# A helical minibinder against a CptIN family toxin

A tryptophan on one of the target's strands, with isoleucines for company, gave this binding site its character. The target was a CptIN family toxin from a type III toxin-antitoxin system of Mycoplasma anserisalpingitidis, and the binder was a 76-residue miniprotein.

Target sequence: MKVKEGYCYHIKDEFFIKFDSQNLLINKEDNGYRPHFYAIRDFENNEILWMIPISSRIKKYKKIMNDKFSKFNRCNTIVIGEFAHRQRAFLIQNAFPIKETYIDHIHVI

Starting binder: DDEFDEEFDEELEEAFGPEDYVDNLLQIWAEVQKIPSKKQRRRARRKMLRRLIKILKKSNSGIFSQIAEALEEFAQ

Here is the predicted structure of the unmutated complex.
Amino acid sequence: MKVKEGYCYHIKDEFFIKFDSQNLLINKEDNGYRPHFYAIRDFENNEILWMIPISSRIKKYKKIMNDKFSKFNRCNTIVIGEFAHRQRAFLIQNAFPIKETYIDHIHVI
Amino acid sequence: DDEFDEEFDEELEEAFGPEDYVDNLLQIWAEVQKIPSKKQRRRARRKMLRRLIKILKKSNSGIFSQIAEALEEFAQ
Repeated sequence: MKVKEGYCYHIKDEFFIKFDSQNLLINKEDNGYRPHFYAIRDFENNEILWMIPISSRIKKYKKIMNDKFSKFNRCNTIVIGEFAHRQRAFLIQNAFPIKETYIDHIHVI
Repeated sequence: DDEFDEEFDEELEEAFGPEDYVDNLLQIWAEVQKIPSKKQRRRARRKMLRRLIKILKKSNSGIFSQIAEALEEFAQ
């Protein structure tokens, strides 16, 4: 499967077992929701994808953003943007590199 | 998080910059995830994300520009 930039994907569990041994990235299911990730291809290193965790839980992340604004006068950890005609929260502080071989399948909307 | 101490950054930038960047990136990321200090782990992760910022800035997509601007603030 060839991963296309600008789409969301699910990642194989073996990636997190191998590279996130302290379980610091969110891989928690919440109400049956499996995490999915926005893919950005590294132009100079085509084998590398940069993954950004993405969520449709807008109310939750807007509250977190507001709390950060109150505390720090900024929020540089979350961006709200449109993807597939819906608002999504991009959890940019948790972006990470991955090899394409660890992509499991495309996230169907 | 009053964490903008630069001591750790120079070590990671050297490991991050060599011609073997692709081959080492996942291992460097894995070692960063093992850092116990939340402050130092965040700082190390910011250095890794500078590559992503460069990639996003070459795009003219609106969402990529927003992400790049936020990451630049995060990476300071």

Every verdict on binding came from a predicted interface, so structures and outcomes alike were computed, not measured.

The tryptophan, target W50, met the binder's second and third helices. The second also covered target F19 and P97, while the fourth lay along target Y38, V79 and I92. Each round altered the incumbent, the best design so far, and was judged against it.

## Round 1: W29→T + I67→F

With W29→T + I67→F applied, predicted binding fell. Binder W29, on the second helix, had rested against target F15, L25, F96 and P97, and binder I67, on the fourth, against target I52, V79, F90 and I92. The variant could not be placed reliably. Removing a large ring or crowding a hydrophobic patch could each have been responsible.

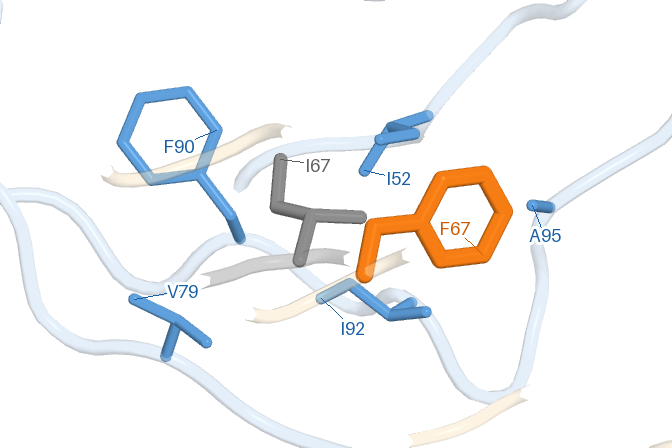
I67→F beside target I52, V79, F90 and I92, with the old side chain gray, the new one orange and target residues blue. Dashes in these pictures mark polar contacts in a single prediction; the description keeps to bonds found in a majority of the models.

## Round 2: Q33→N + E73→D

Q33→N + E73→D favored binding in the model. On the second helix, N33 traded a hydrogen bond to target D20 for one to the backbone of target F19, and touched target L24. On the fourth, D73 still hydrogen-bonded to target N76 and added a salt bridge to target R74. Shorter side chains may have placed their polar groups better, though neither swap was tested alone. Both were carried forward.

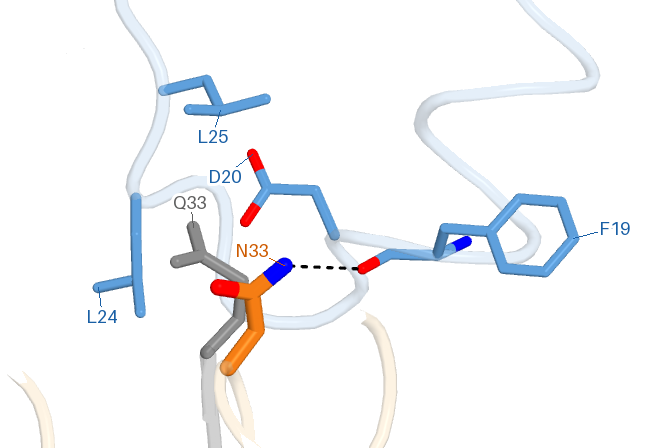
Q33→N beside target F19, D20, L24 and L25.

## Round 3: D73→L + F74→W

For D73→L + F74→W, the predicted change in binding was negligible. Leucine still touched target R74 but gave up the salt bridge and the hydrogen bond to target N76. Tryptophan lay against target N76 and Q93, as phenylalanine had. Either those polar bonds mattered little or other changes offset their loss. The incumbent stayed.

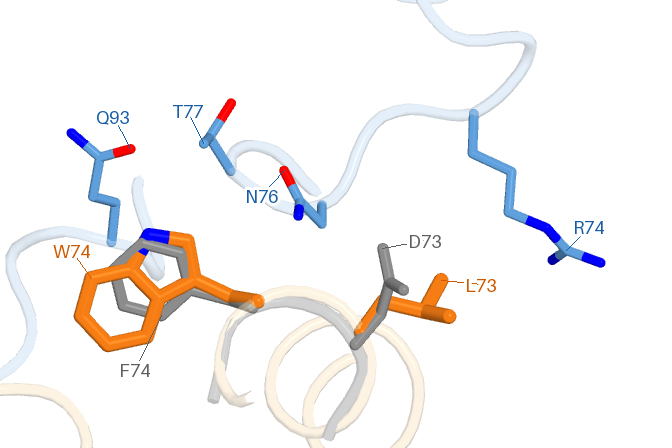
D73→L + F74→W beside target R74, N76, T77 and Q93.

## Round 4: E19→I + F74→E

Grafting E19→I + F74→E onto the incumbent loosened its modelled grip. Binder position 19, in a loop, made no lasting contact in either form. Glutamate at 74 replaced the ring's packing against target N76 and Q93 with a hydrogen bond to N76, and neighboring binder D73 lost hold of that asparagine. Losing the aromatic surface seemed the likelier cause.

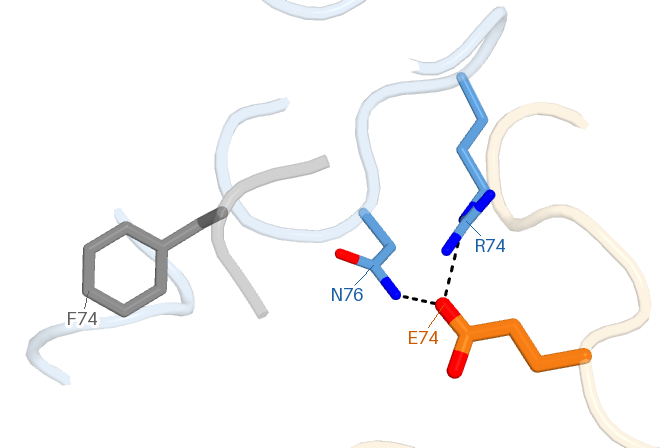
F74→E beside target R74 and N76, with the old binder laid onto the new pose.

## Round 5: A70→I

The computed reading on A70→I was a large loss in affinity. The alanine, on the fourth helix, had sat against target N76, and the variant yielded no dependable pose. Isoleucine was probably too bulky for that spot.

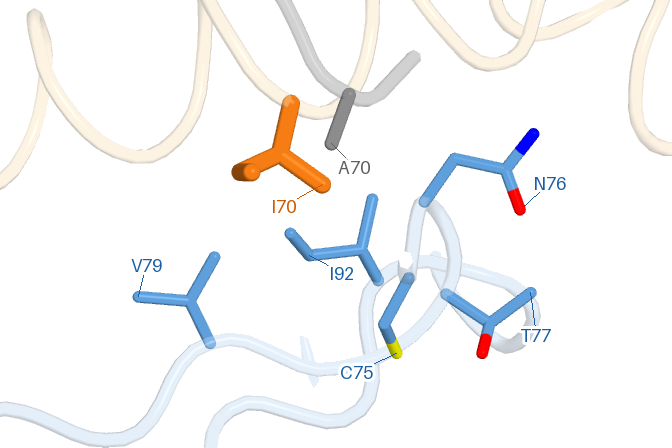
A70→I beside target N76, T77, V79 and I92.

## Round 6: E19→K + I55→R

With E19→K + I55→R applied, predicted binding dropped sharply. Binder E19 had lacked a steady partner, whereas I55, on the third helix, had nestled against target D42 and F43. No reliable pose emerged. Arginine may have disrupted that packing despite the nearby acid, but the loop's charge reversal could not be excluded as a cause.

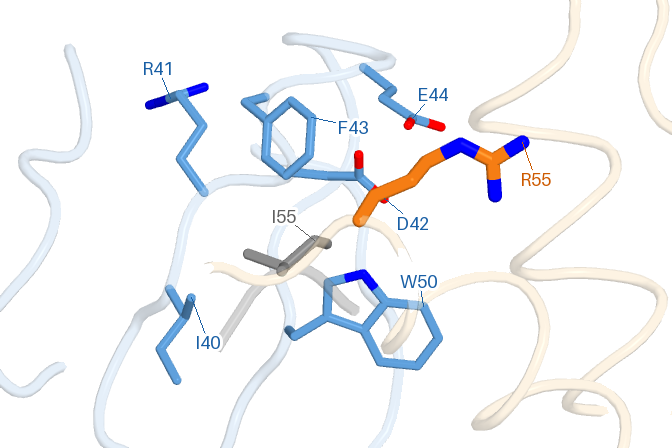
I55→R beside target D42, F43, E44 and W50, with the variant laid onto the earlier design's pose.

## Round 7: W29→N

W29→N disfavored binding in the model. The tryptophan had covered target F19, L25, F96 and P97, and without it the binder's placement became uncertain. Like the threonine of round 1, asparagine was presumably too small and polar for this hydrophobic hollow.

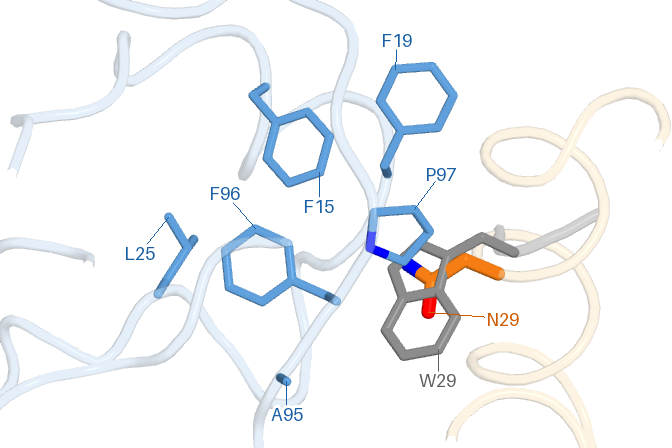
W29→N beside target F15, F19, L25, F96 and P97.

## Round 8: D23→E

For D23→E, predicted binding was essentially unchanged. The aspartate, on the second helix, had formed a salt bridge with target K99, while glutamate found no steady partner. The bridge apparently contributed little, and the incumbent stayed.

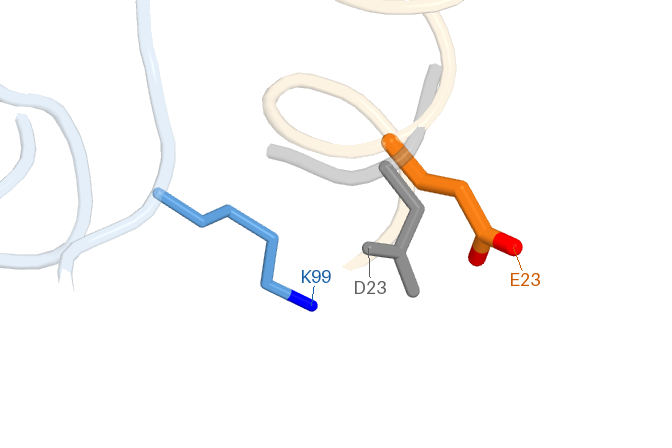
D23→E beside target K99.

## Round 9: V22→A + A70→T

Grafting V22→A + A70→T onto the incumbent improved its modelled grip. On the second helix, alanine kept valine's contacts with target E47, I48 and K99. Threonine at 70 still met target N76 and also reached target V79 and I92. Binder Q66 gained contact with V79, although binder D73 lost its hydrogen bond to N76. Threonine may have filled a space too tight for isoleucine, but the credit could not be divided. Both swaps were kept.

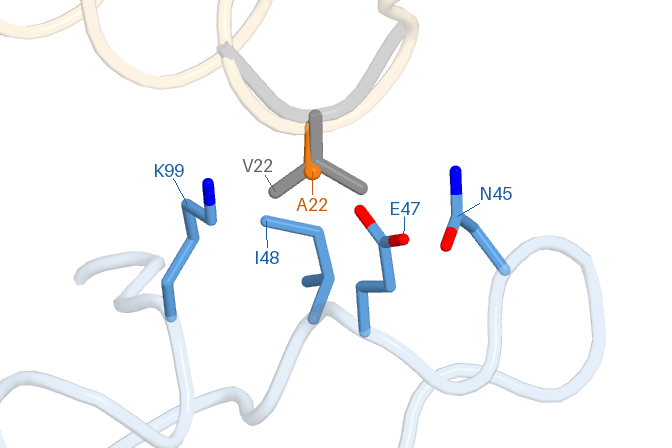
V22→A beside target N45, E47, I48 and K99.

## Round 10: K34→Y + K58→L

The computed reading on K34→Y + K58→L was a steep loss in affinity. Binder K34, on the second helix, had shared a backbone hydrogen bond with target Q22, whereas tyrosine merely grazed target S21. On the third helix, leucine touched target F43 as lysine had. Binder L25 also parted from target W50, and binder N33 from target L24, suggesting that the second helix sat less well.

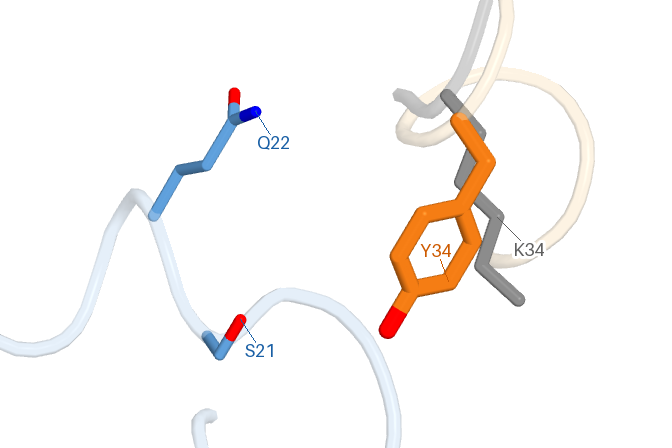
K34→Y beside target S21 and Q22.

## Round 11: F64→H

With F64→H applied, predicted binding rose greatly. The phenylalanine, on the fourth helix, had leaned on target Y38 and I40. Histidine gave up I40 but stayed against Y38 and hydrogen-bonded to it, while binder R51 gained packing against target E44. A ring with polar nitrogens probably suited the tyrosine better, since it could both pack and bond. The swap joined the incumbent.

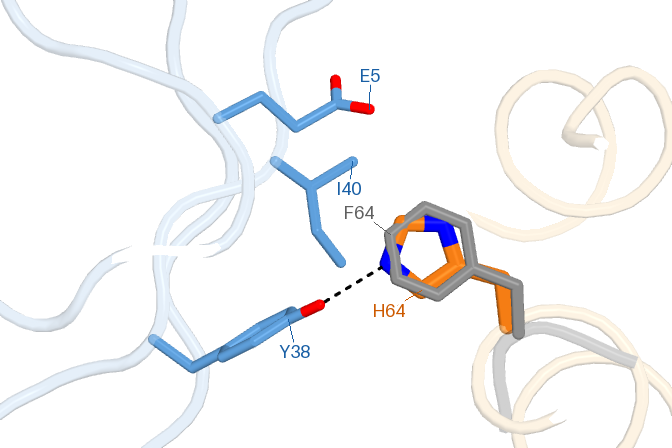
F64→H beside target E5, Y38 and I40.

## Round 12: Y21→N

Y21→N worked against binding in the model. The tyrosine, on the second helix, had lain against target N45, which asparagine only brushed. Binder L25 again lost target W50, so the ring may have helped seat this stretch of helix.

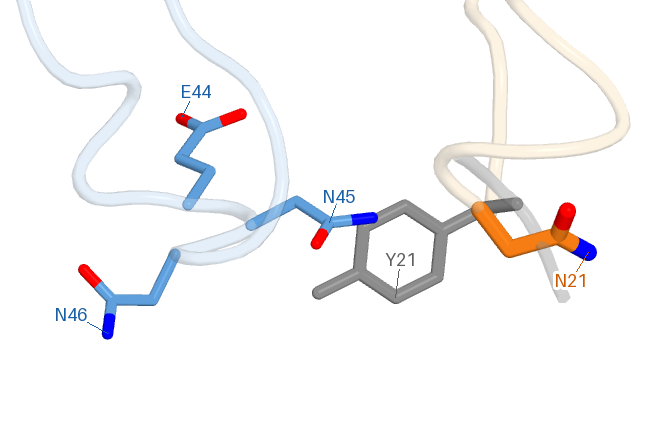
Y21→N beside target E44, N45 and N46.

## Round 13: A22→V + K58→I

For A22→V + K58→I, the predicted change was a large decrease in binding. The restored valine met target I48 but lost E47 and K99, while isoleucine kept the contact with target F43. Either swap could have been responsible: the result fitted both a preference for alanine at 22 and, with round 10, a cost to removing the charge at 58.

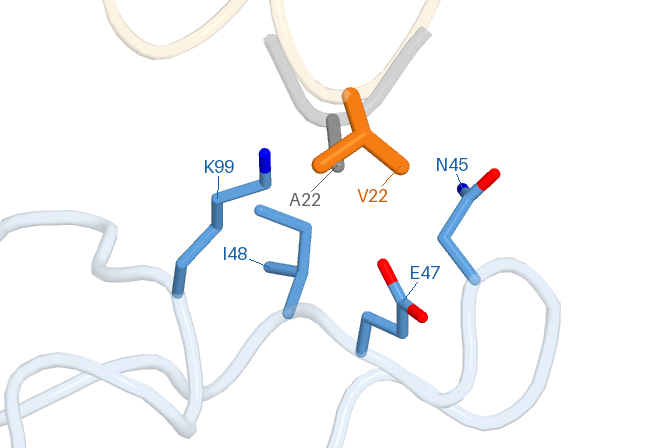
A22→V beside target N45, E47, I48 and K99.

## Round 14: K58→R

Grafting K58→R onto the incumbent left its modelled grip about the same. Arginine lay against target F43 just as lysine had. A long, positive side chain plausibly suited this acidic target loop, although neither residue formed a salt bridge there. Lysine was retained.

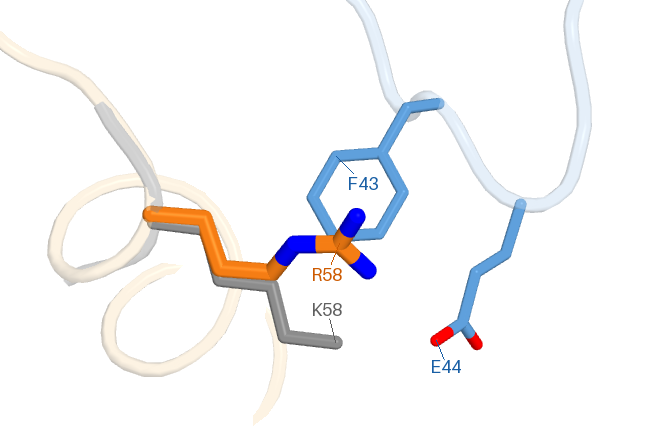
K58→R beside target F43 and E44.

## Round 15: I67→V + L71→M

The computed reading on I67→V + L71→M was a loss in affinity. Valine kept target V79 and I92 but no longer reached I52 or F90. One turn along the helix, methionine touched target I92 as leucine had. Elsewhere, binder I55 lost target W50. An underfilled patch at 67 was a plausible cause, though the swaps were not separated.

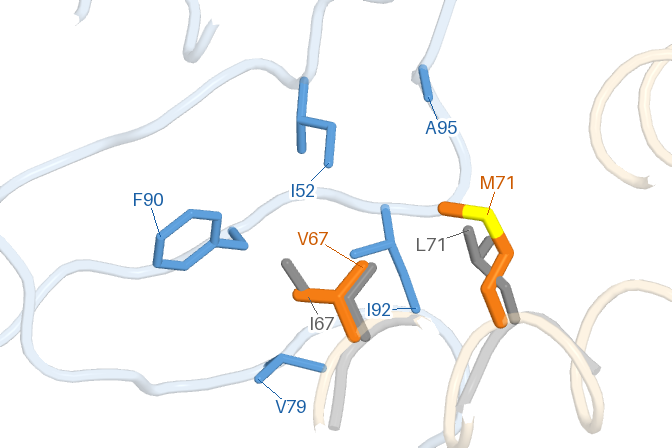
I67→V + L71→M beside target I52, V79, F90 and I92.

## Round 16: D23→E + R45→I

With D23→E + R45→I applied, predicted binding weakened. This time glutamate preserved the salt bridge to target K99. Binder R45, on the third helix, had only skimmed target L24, and isoleucine made no lasting contact. Since D23→E had been neutral on an earlier incumbent, suspicion fell on R45→I, but the contacts did not explain the loss.

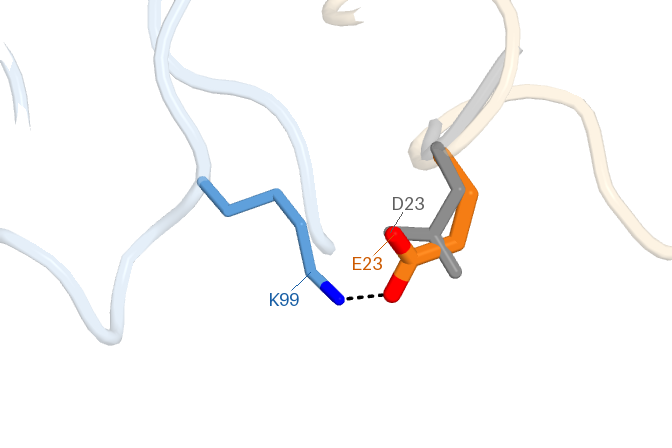
D23→E beside target K99.

## Round 17: L25→F + L56→V

L25→F + L56→V strongly disfavored binding in the model. On the second helix, phenylalanine kept leucine's partners, target I48, W50 and P97, and on the third, valine still met target I40. However, binder R51 lost target W50, binder K54 lost its salt bridge to target E44, and binder N33 lost target L24. Resizing these hydrophobic side chains may have shifted the helices.

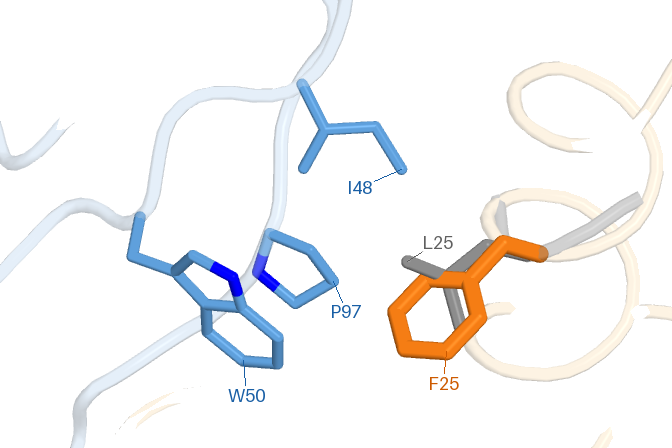
L25→F beside target I48, W50 and P97.

## What the target wanted

The best design was the incumbent from round 11, carrying V22→A + Q33→N + F64→H + A70→T + E73→D. Its interface was modelled with confidence, and it was predicted to bind far better than the starting design.

Final binder: DDEFDEEFDEELEEAFGPEDYADNLLQIWAEVNKIPSKKQRRRARRKMLRRLIKILKKSNSGIHSQIAETLEDFAQ

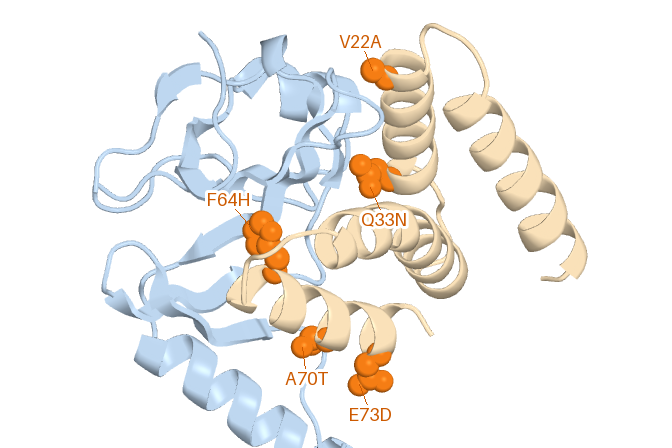
The final complex, with the target pale blue, the binder pale orange and side chains that differ from the start as orange spheres.

The predictions favored a closely fitted hydrophobic center. Binder L25, L52 and I55 surrounded target W50, binder L26 and W29 covered target F19 and P97, and binder I67 spanned target I52, V79, F90 and I92. Single swaps supported large aromatics at binder positions 21 and 29 and, most strongly, a hydrogen-bonding histidine at 64, facing target Y38.

Paired swaps pointed more tentatively to compact side chains at binder positions 22 and 70, short polar ones at 33 and 73, and an aromatic at 74. At 58, lysine and arginine served about equally.

The predictions disfavored small polar replacements for binder Y21 or W29, and isoleucine at 70. Designs also fared worse when they resized the binder's hydrophobic residues at 25, 56 or 67, put a charge at 55 or 74, or replaced its basic residues at 34, 45 or 58 with hydrophobic ones, though each of those swaps came with another.